The binder covered a patch of strands, loops and a short helix on RimM, a ribosome maturation factor from Clostridia. Exposed hydrophobic side chains ran across this surface, bordered by polar and charged ones.

Target: MEQFLKIGLIINTHGLKGELKVNPQTDNIDRFKKLKRVYIAGEEKQVEGCKFLNDKVVLKIQGIDGIEIANKYRNKYIEVKREDAVELPEGRYYVADIIGCKVLDEDGNYLGKVKEVIHTKNNDVYWVEGKKELLIPVLKTIVVKIDIENEEIIIKPVKTWLLE

Starting minibinder: QLEEELEKLLEIFDKILAKLPKSEYKKFAEFFAEFLEEFFEDGGSSSGRPFFFSEEELMEKYRKYLNQ

In silico complex, binder last:
Amino acid sequence: MEQFLKIGLIINTHGLKGELKVNPQTDNIDRFKKLKRVYIAGEEKQVEGCKFLNDKVVLKIQGIDGIEIANKYRNKYIEVKREDAVELPEGRYYVADIIGCKVLDEDGNYLGKVKEVIHTKNNDVYWVEGKKELLIPVLKTIVVKIDIENEEIIIKPVKTWLLE
Amino acid sequence: QLEEELEKLLEIFDKILAKLPKSEYKKFAEFFAEFLEEFFEDGGSSSGRPFFFSEEELMEKYRKYLNQ
């Protein structure tokens, strides 16, 4: 099975010429400018253009040239192969690499696994599913280490996060 | 001082989360992140009492956020 990374969700059309409005699934949206090919619903697509509208990405895809065609892609994910993934700066991660990571405190106490990364206007929040549900803000004072290779995230918990 | 205030705020958010259905977690996370941004901009103590929303006050603010 090829490894694919979800980098955005198509939420709407944009304009009259078939552009796609995308809700990014990565914390560094500037990387969309470098994409040349993507996959949508398992089909390879060539990226012709990229621009930004507030906190959204607007993509022009070859062959998607009108509103009717573009509408067919609403609620589809934009994916890339891992080999095509743009290398991220230190401290930035793809959502696909974070989901499923074990969350531990600095003493090795297990808190759960990341079920979902919730992107917000300000900071990301990890939804951690374990003995209790946690929403962990992705802040440098809280998230100590992210080790994608070993699928582990080390945090400094608040007291209530350790209680059942 | 600021670190202690953040810890207390996060504990209150965790208490509120325990009272919410899972269907609200994404919206609550959005509110939570926005509130944290305001907290950092104010330095946590800009108006005499650093970080002094009760659980009830924060829950009420969240419910207003849901209604926009």

Nothing was tested at the bench, so all structures and effects on binding are a model's predictions. Target residues at the site are numbered above 100, beyond the binder's 68. The binder's first helix lay against Pro137, Ile142 and the stretch from Val158 to Trp161, while its second crossed Trp127, Ile118 and the loop around Thr120. Each variant was built on and compared with the incumbent, the best design so far.

Leu10Val/Asp14Ala/Lys15Leu/Glu34Asp was much less likely to bind, by the model. The shorter Val10 no longer reached the target's Pro137 and Ile142, and Ala14 gave up a salt bridge to Lys132 and a hydrogen bond to Thr160. Leu15's new contact with Thr160 apparently did not compensate.

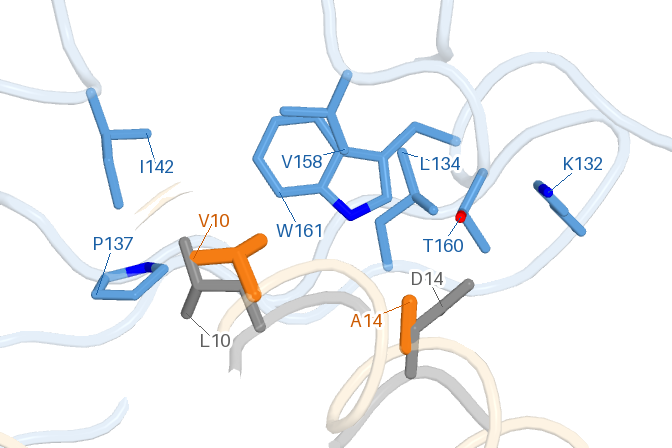
Leu10Val and Asp14Ala near target Lys132, Pro137, Ile142 and Trp161, with old side chains gray, new ones orange and the target blue. Each close-up shows one of several predicted models, with close polar atoms joined by dashes; the description keeps to bonds found in a majority of the models.

Glu30His/Ala33Asn left the predicted chance of binding about level. On the second helix, His30 settled against the target's Thr120, and Asn33 hydrogen-bonded to Thr120 and Asn123. Losses elsewhere, including Phe32's contact with Leu135, may have offset these gains, and the incumbent stayed.

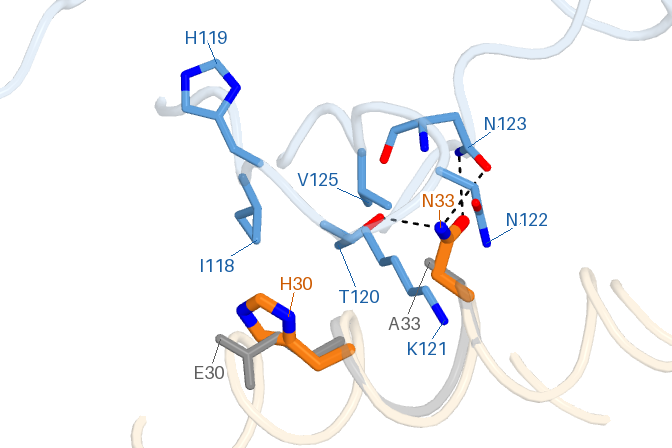
Ala33Asn and Glu30His beside target Thr120, Asn122 and Asn123.

With Leu10Arg/Asp14Thr/Ala33Lys/Glu34Arg, the model found binding far less likely. It could not place the binder reliably, so there were no new contacts to read. A charge in Leu10's hydrophobic seat was one plausible problem.

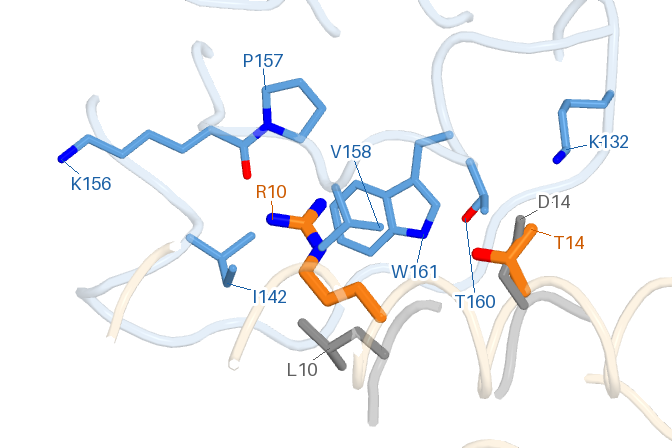
Leu10Arg and Asp14Thr, overlaid on the incumbent's pose, near target Lys132, Ile142 and Trp161.

Phe28Leu/Ala29Val/Ala33Leu/Glu37Ala was also predicted to be much less likely to bind, and its placement was uncertain. Ala29 had rested on the target's Ile118 and Val125, and Ala33 on Thr120. Enlarging both may have held the second helix off the surface.

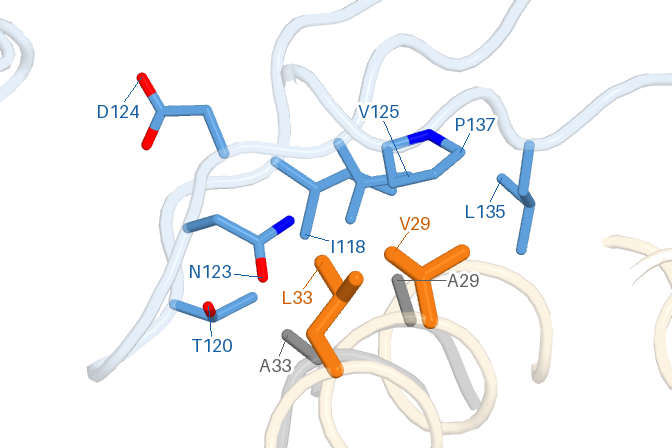
Ala33Leu and Ala29Val, superimposed on the incumbent's pose, by target Ile118, Thr120 and Val125.

Glu11Gln/Phe28His/Ala33Val/Leu36Asp sharply lowered the modelled likelihood of binding. His28 and Val33 found contacts, but Gln11 let go of the target's Val158 and Asp36 abandoned Pro137. A carboxylate is a poor substitute for leucine against a proline ring, which probably contributed.

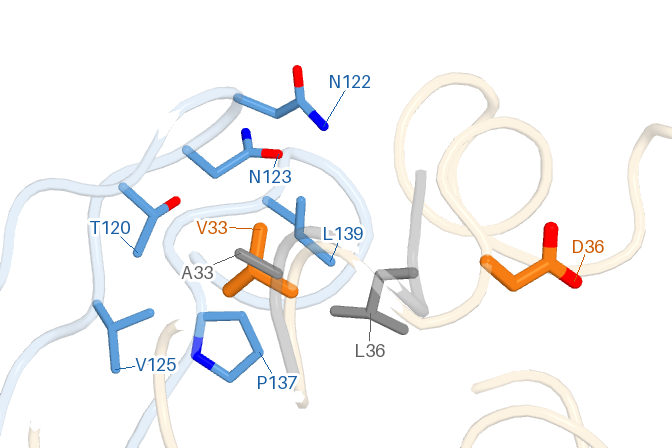
Ala33Val and Leu36Asp near target Thr120, Asn123 and Pro137.

Leu17Gln/Phe35Ile was about as likely to bind as the incumbent, by the model, and was not kept. Gln17, on the first helix, traded contact with the target's Leu134 for a hydrogen bond to the Glu133 backbone while still touching Leu135. Neither residue at position 35 engaged the target steadily.

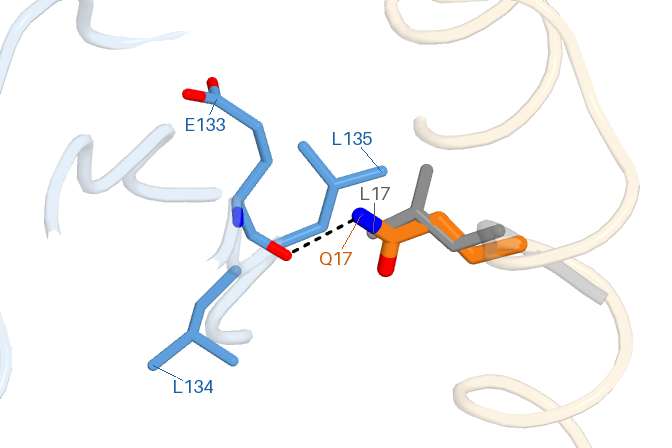
Leu17Gln against target Glu133, Leu134 and Leu135.

For Glu11Lys/Ala29Tyr, predicted binding became far less likely, and no dependable arrangement emerged. A tyrosine ring may not have fitted where a methyl group had met the target's Ile118 and Val125, though the charge reversal at position 11 could also have mattered.

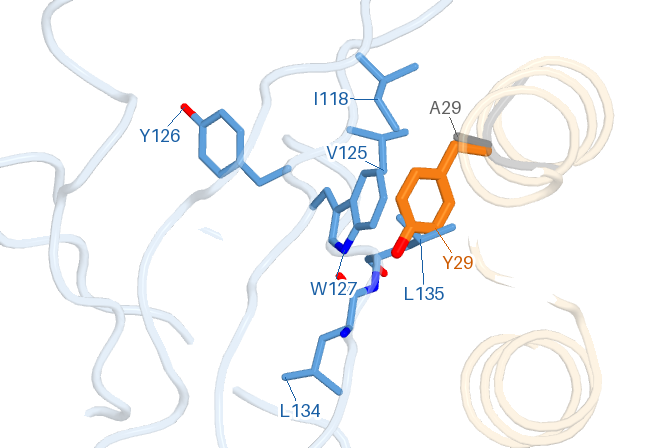
Ala29Tyr, laid onto the incumbent's pose, among target Ile118, Val125 and Trp127.

The model rated Asp14His/Ala29Gln/Glu34Asp/Glu37Gln much less likely to bind and could not settle on a pose. The swaps removed the acid paired with the target's Lys132 and again enlarged position 29, but their effects could not be separated.

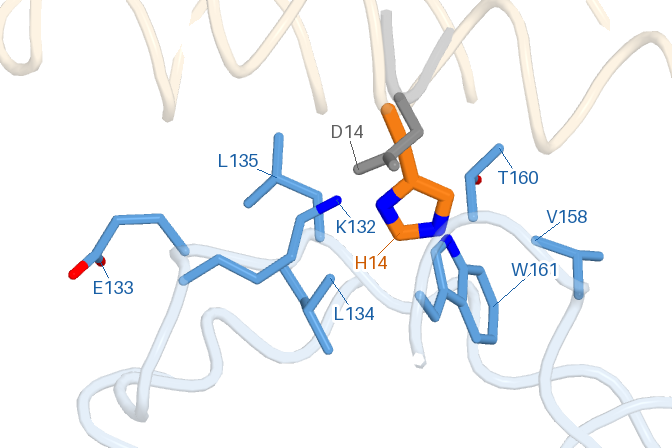
Asp14His, overlaid on the incumbent's pose, near target Lys132, Thr160 and Trp161.

Glu11Lys/Asp14Glu came out far less likely to bind in the model. The longer Glu14 kept the salt bridge to the target's Lys132 but lost the hydrogen bond to Thr160. Lys11 only grazed the surface, and the binder's Glu7 and Leu10 both left Val158, suggesting that the first helix had shifted.

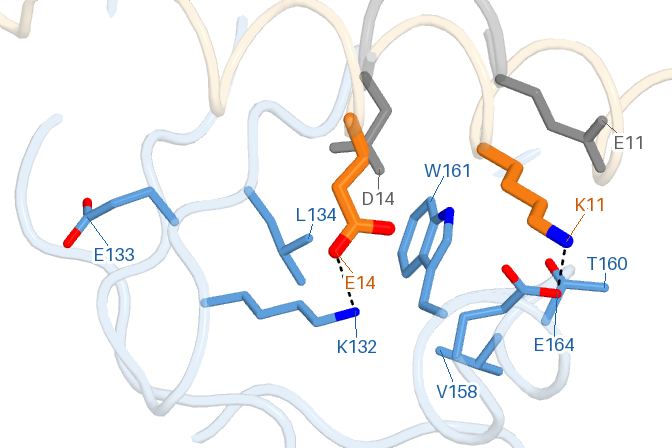
Asp14Glu and Glu11Lys near target Lys132, Val158 and Thr160.

Glu11His/Leu17Trp likewise made binding much less likely, by the model. Trp17 added the target's Glu133 to leucine's contacts, but His11 and Glu7 lost Val158, and Leu10 lost Trp161. The bulky ring may have gained its contact at the expense of the rest of the helix.

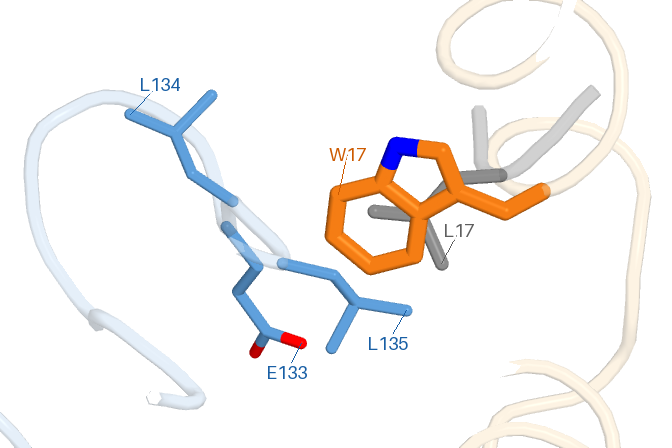
Leu17Trp beside target Glu133, Leu134 and Leu135.

Asp14Glu/Lys26Arg/Ala29Val/Phe32Leu had a far lower predicted chance of binding, with no trustworthy pose. Each swap preserved charge or hydrophobic character while changing size, so shape may have been the difficulty, for instance where the second helix met the target's Ile118 and Val125.

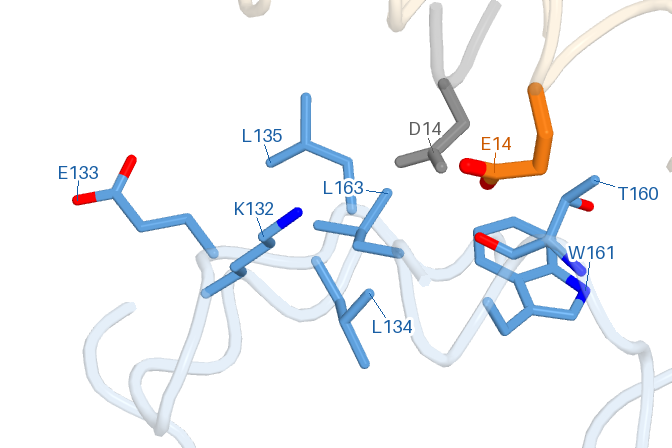
Asp14Glu near target Lys132, Thr160 and Trp161.

Glu7Gln/Leu10Glu/Ala33Gly/Leu36Val was much less likely to bind, according to the model, which left its position unresolved. Both Leu10 and Leu36 had covered the target's Pro137, and charging one while shortening the other probably weakened that hydrophobic cluster.

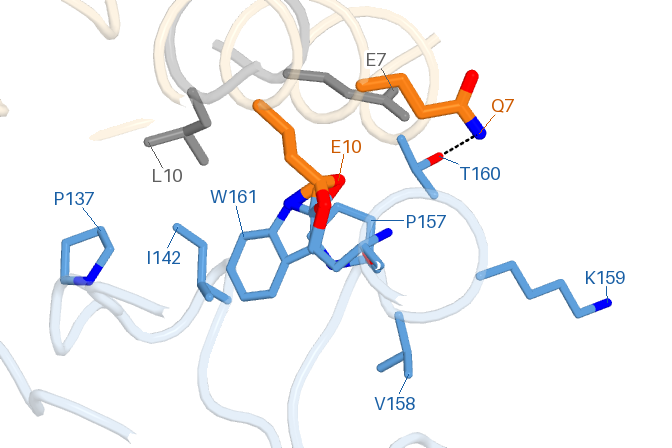
Leu10Glu and Glu7Gln, superimposed on the incumbent's pose, near target Pro137, Ile142 and Val158.

Ala29Val/Ala33Gly was less likely to bind, by the model, though the drop was more moderate. Val29 reached the target's Leu135 in addition to Ile118 and Val125, while Gly33 exchanged contact with Thr120 for a backbone hydrogen bond to Asn122. The binder's Phe32 came away from Leu135 and Pro137, perhaps displaced by valine; glycine may also have loosened the helix.

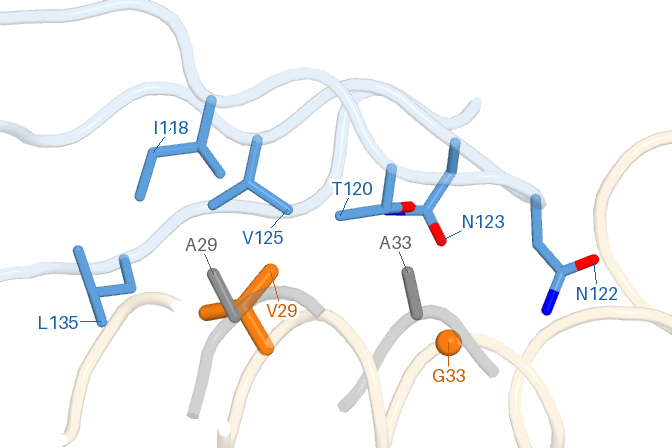
Ala29Val and Ala33Gly by target Ile118, Thr120, Val125 and Leu135.

Asp14Ser/Ala18Arg/Phe32Gln/Ala33Ser was more likely to bind, by the model, and became the incumbent. Gln32 replaced hydrophobic packing with a hydrogen bond to the backbone of the target's Leu135, and Ser33 bonded to Thr120 and Asn123 while staying small. These bonds plausibly outweighed Ser14's loss of the Lys132 salt bridge and Arg18's approach to that same positive charge, although no swap was isolated.

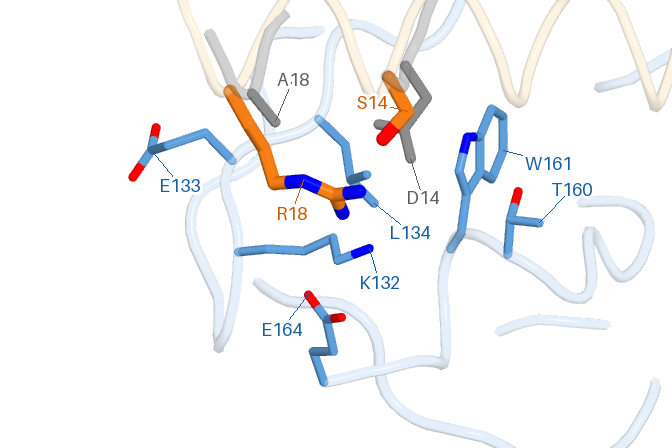
Asp14Ser and Ala18Arg near target Lys132, Leu134 and Trp161.

Lys15Leu/Glu37Gln raised the predicted likelihood of binding and was carried forward as the new incumbent. The contacts did not explain why: position 15 still had no steady partner, and Gln37 lay against the target's Asn122 as glutamate had. Both swaps had appeared in poorer variants, so the accompanying changes evidently mattered.

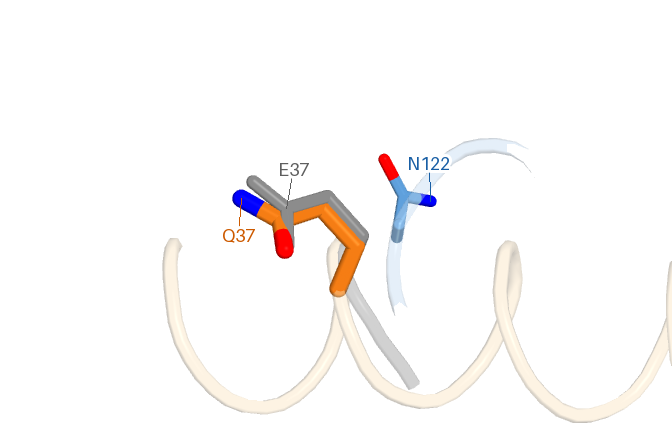
Glu37Gln beside target Asn122.

Glu11Thr/Leu17Asn/Gln32Trp/Glu34Leu left the design far less likely to bind, by the model. Trp32 lay on the target's Pro137 but forfeited the bond to the Leu135 backbone. Asn17 lost Leu134 and bonded to the Glu133 backbone, much as the tolerated glutamine had, which cast more suspicion on the other swaps.

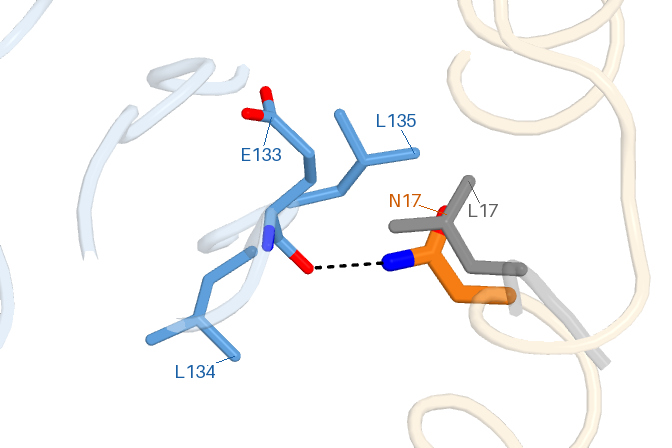
Leu17Asn against target Glu133, Leu134 and Leu135.

The model judged Leu17Phe/Lys22Arg much less likely to bind. Phe17 added contact with the target's Glu133, and Arg22 gained a salt bridge to Glu129 but left Trp127. Gln32's hydrogen bond to Leu135 also disappeared, suggesting that the larger side chains had disturbed the fit nearby.

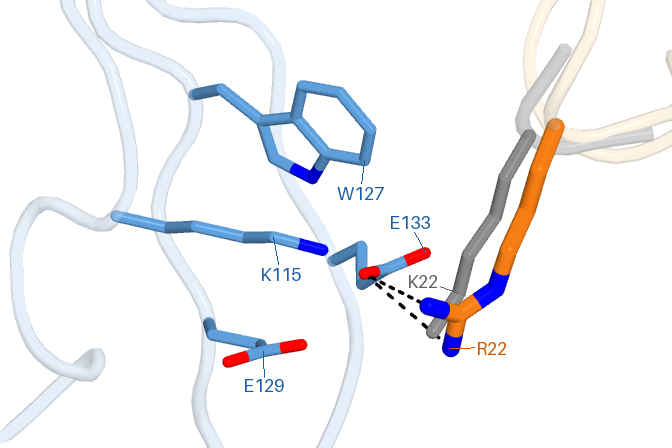
Lys22Arg among target Lys115, Trp127, Glu129 and Glu133.

Leu2Phe/Leu17Glu/Lys22Arg/Ala29Arg was far less likely to bind by prediction, and the model found no convincing placement. Glu17 put a charge where leucine had met the target's Leu134 and Leu135, and Arg29 brought both charge and bulk to alanine's hydrophobic site. Either could have been costly.

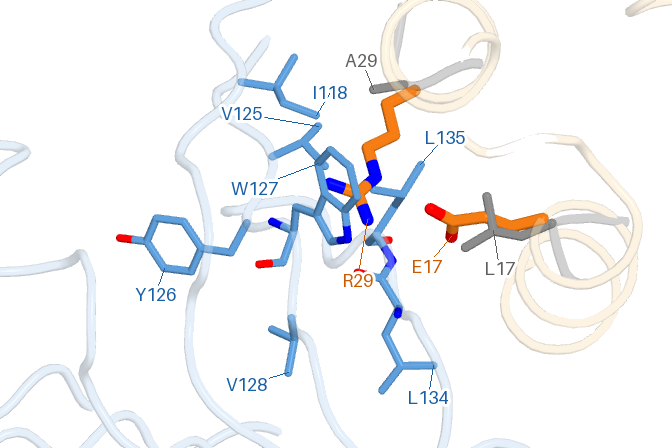
Ala29Arg and Leu17Glu, laid onto the incumbent's pose, near target Ile118, Val125 and Leu135.

The best design overall therefore carried Asp14Ser/Lys15Leu/Ala18Arg/Phe32Gln/Ala33Ser/Glu37Gln. By the model it was far more likely to bind than the start, and its interface was predicted with confidence.

Final minibinder: QLEEELEKLLEIFSLILRKLPKSEYKKFAEFQSEFLQEFFEDGGSSSGRPFFFSEEELMEKYRKYLNQ

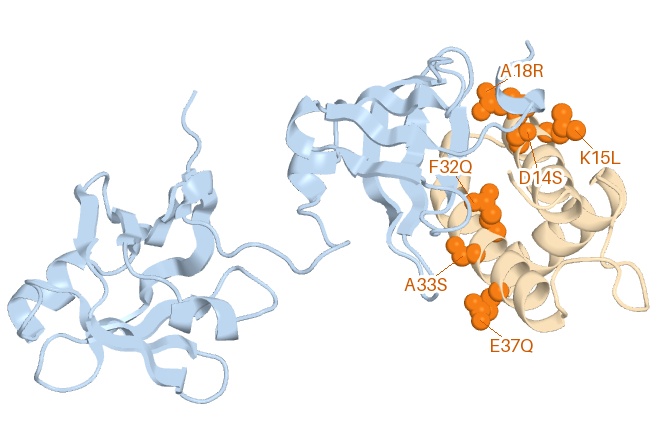
The whole final complex, with the target pale blue, the binder pale orange and the side chains that differ from the start as orange spheres.

The predictions favored a hydrophobic core with well-placed polar groups, although the swaps always came in combination, so each preference is an inference. That core used the binder's Leu10 against the target's Pro137, Ile142, Val158 and Trp161, Leu36 on Pro137, and Ala29 against Ile118 and Val125. Leu17 suited Leu134 and Leu135, with glutamine apparently tolerated. The unaltered Tyr25 and Phe40 covered the target's Trp127 and Leu139, while Lys22 and Lys26 paired with its Glu133 and Glu116.

Among the polar positions, the model favored a design with Gln32 bonding to the target's Leu135 backbone and a small Ser33 reaching Thr120 and Asn123. It retained Glu11 against Thr160 but did not require the salt bridge from position 14. The predictions argued against shortening or charging Leu10 and Leu36, enlarging Ala29, replacing Glu11, putting an aromatic ring at 17 or arginine at 22, and using glycine or a larger hydrophobic residue at 33.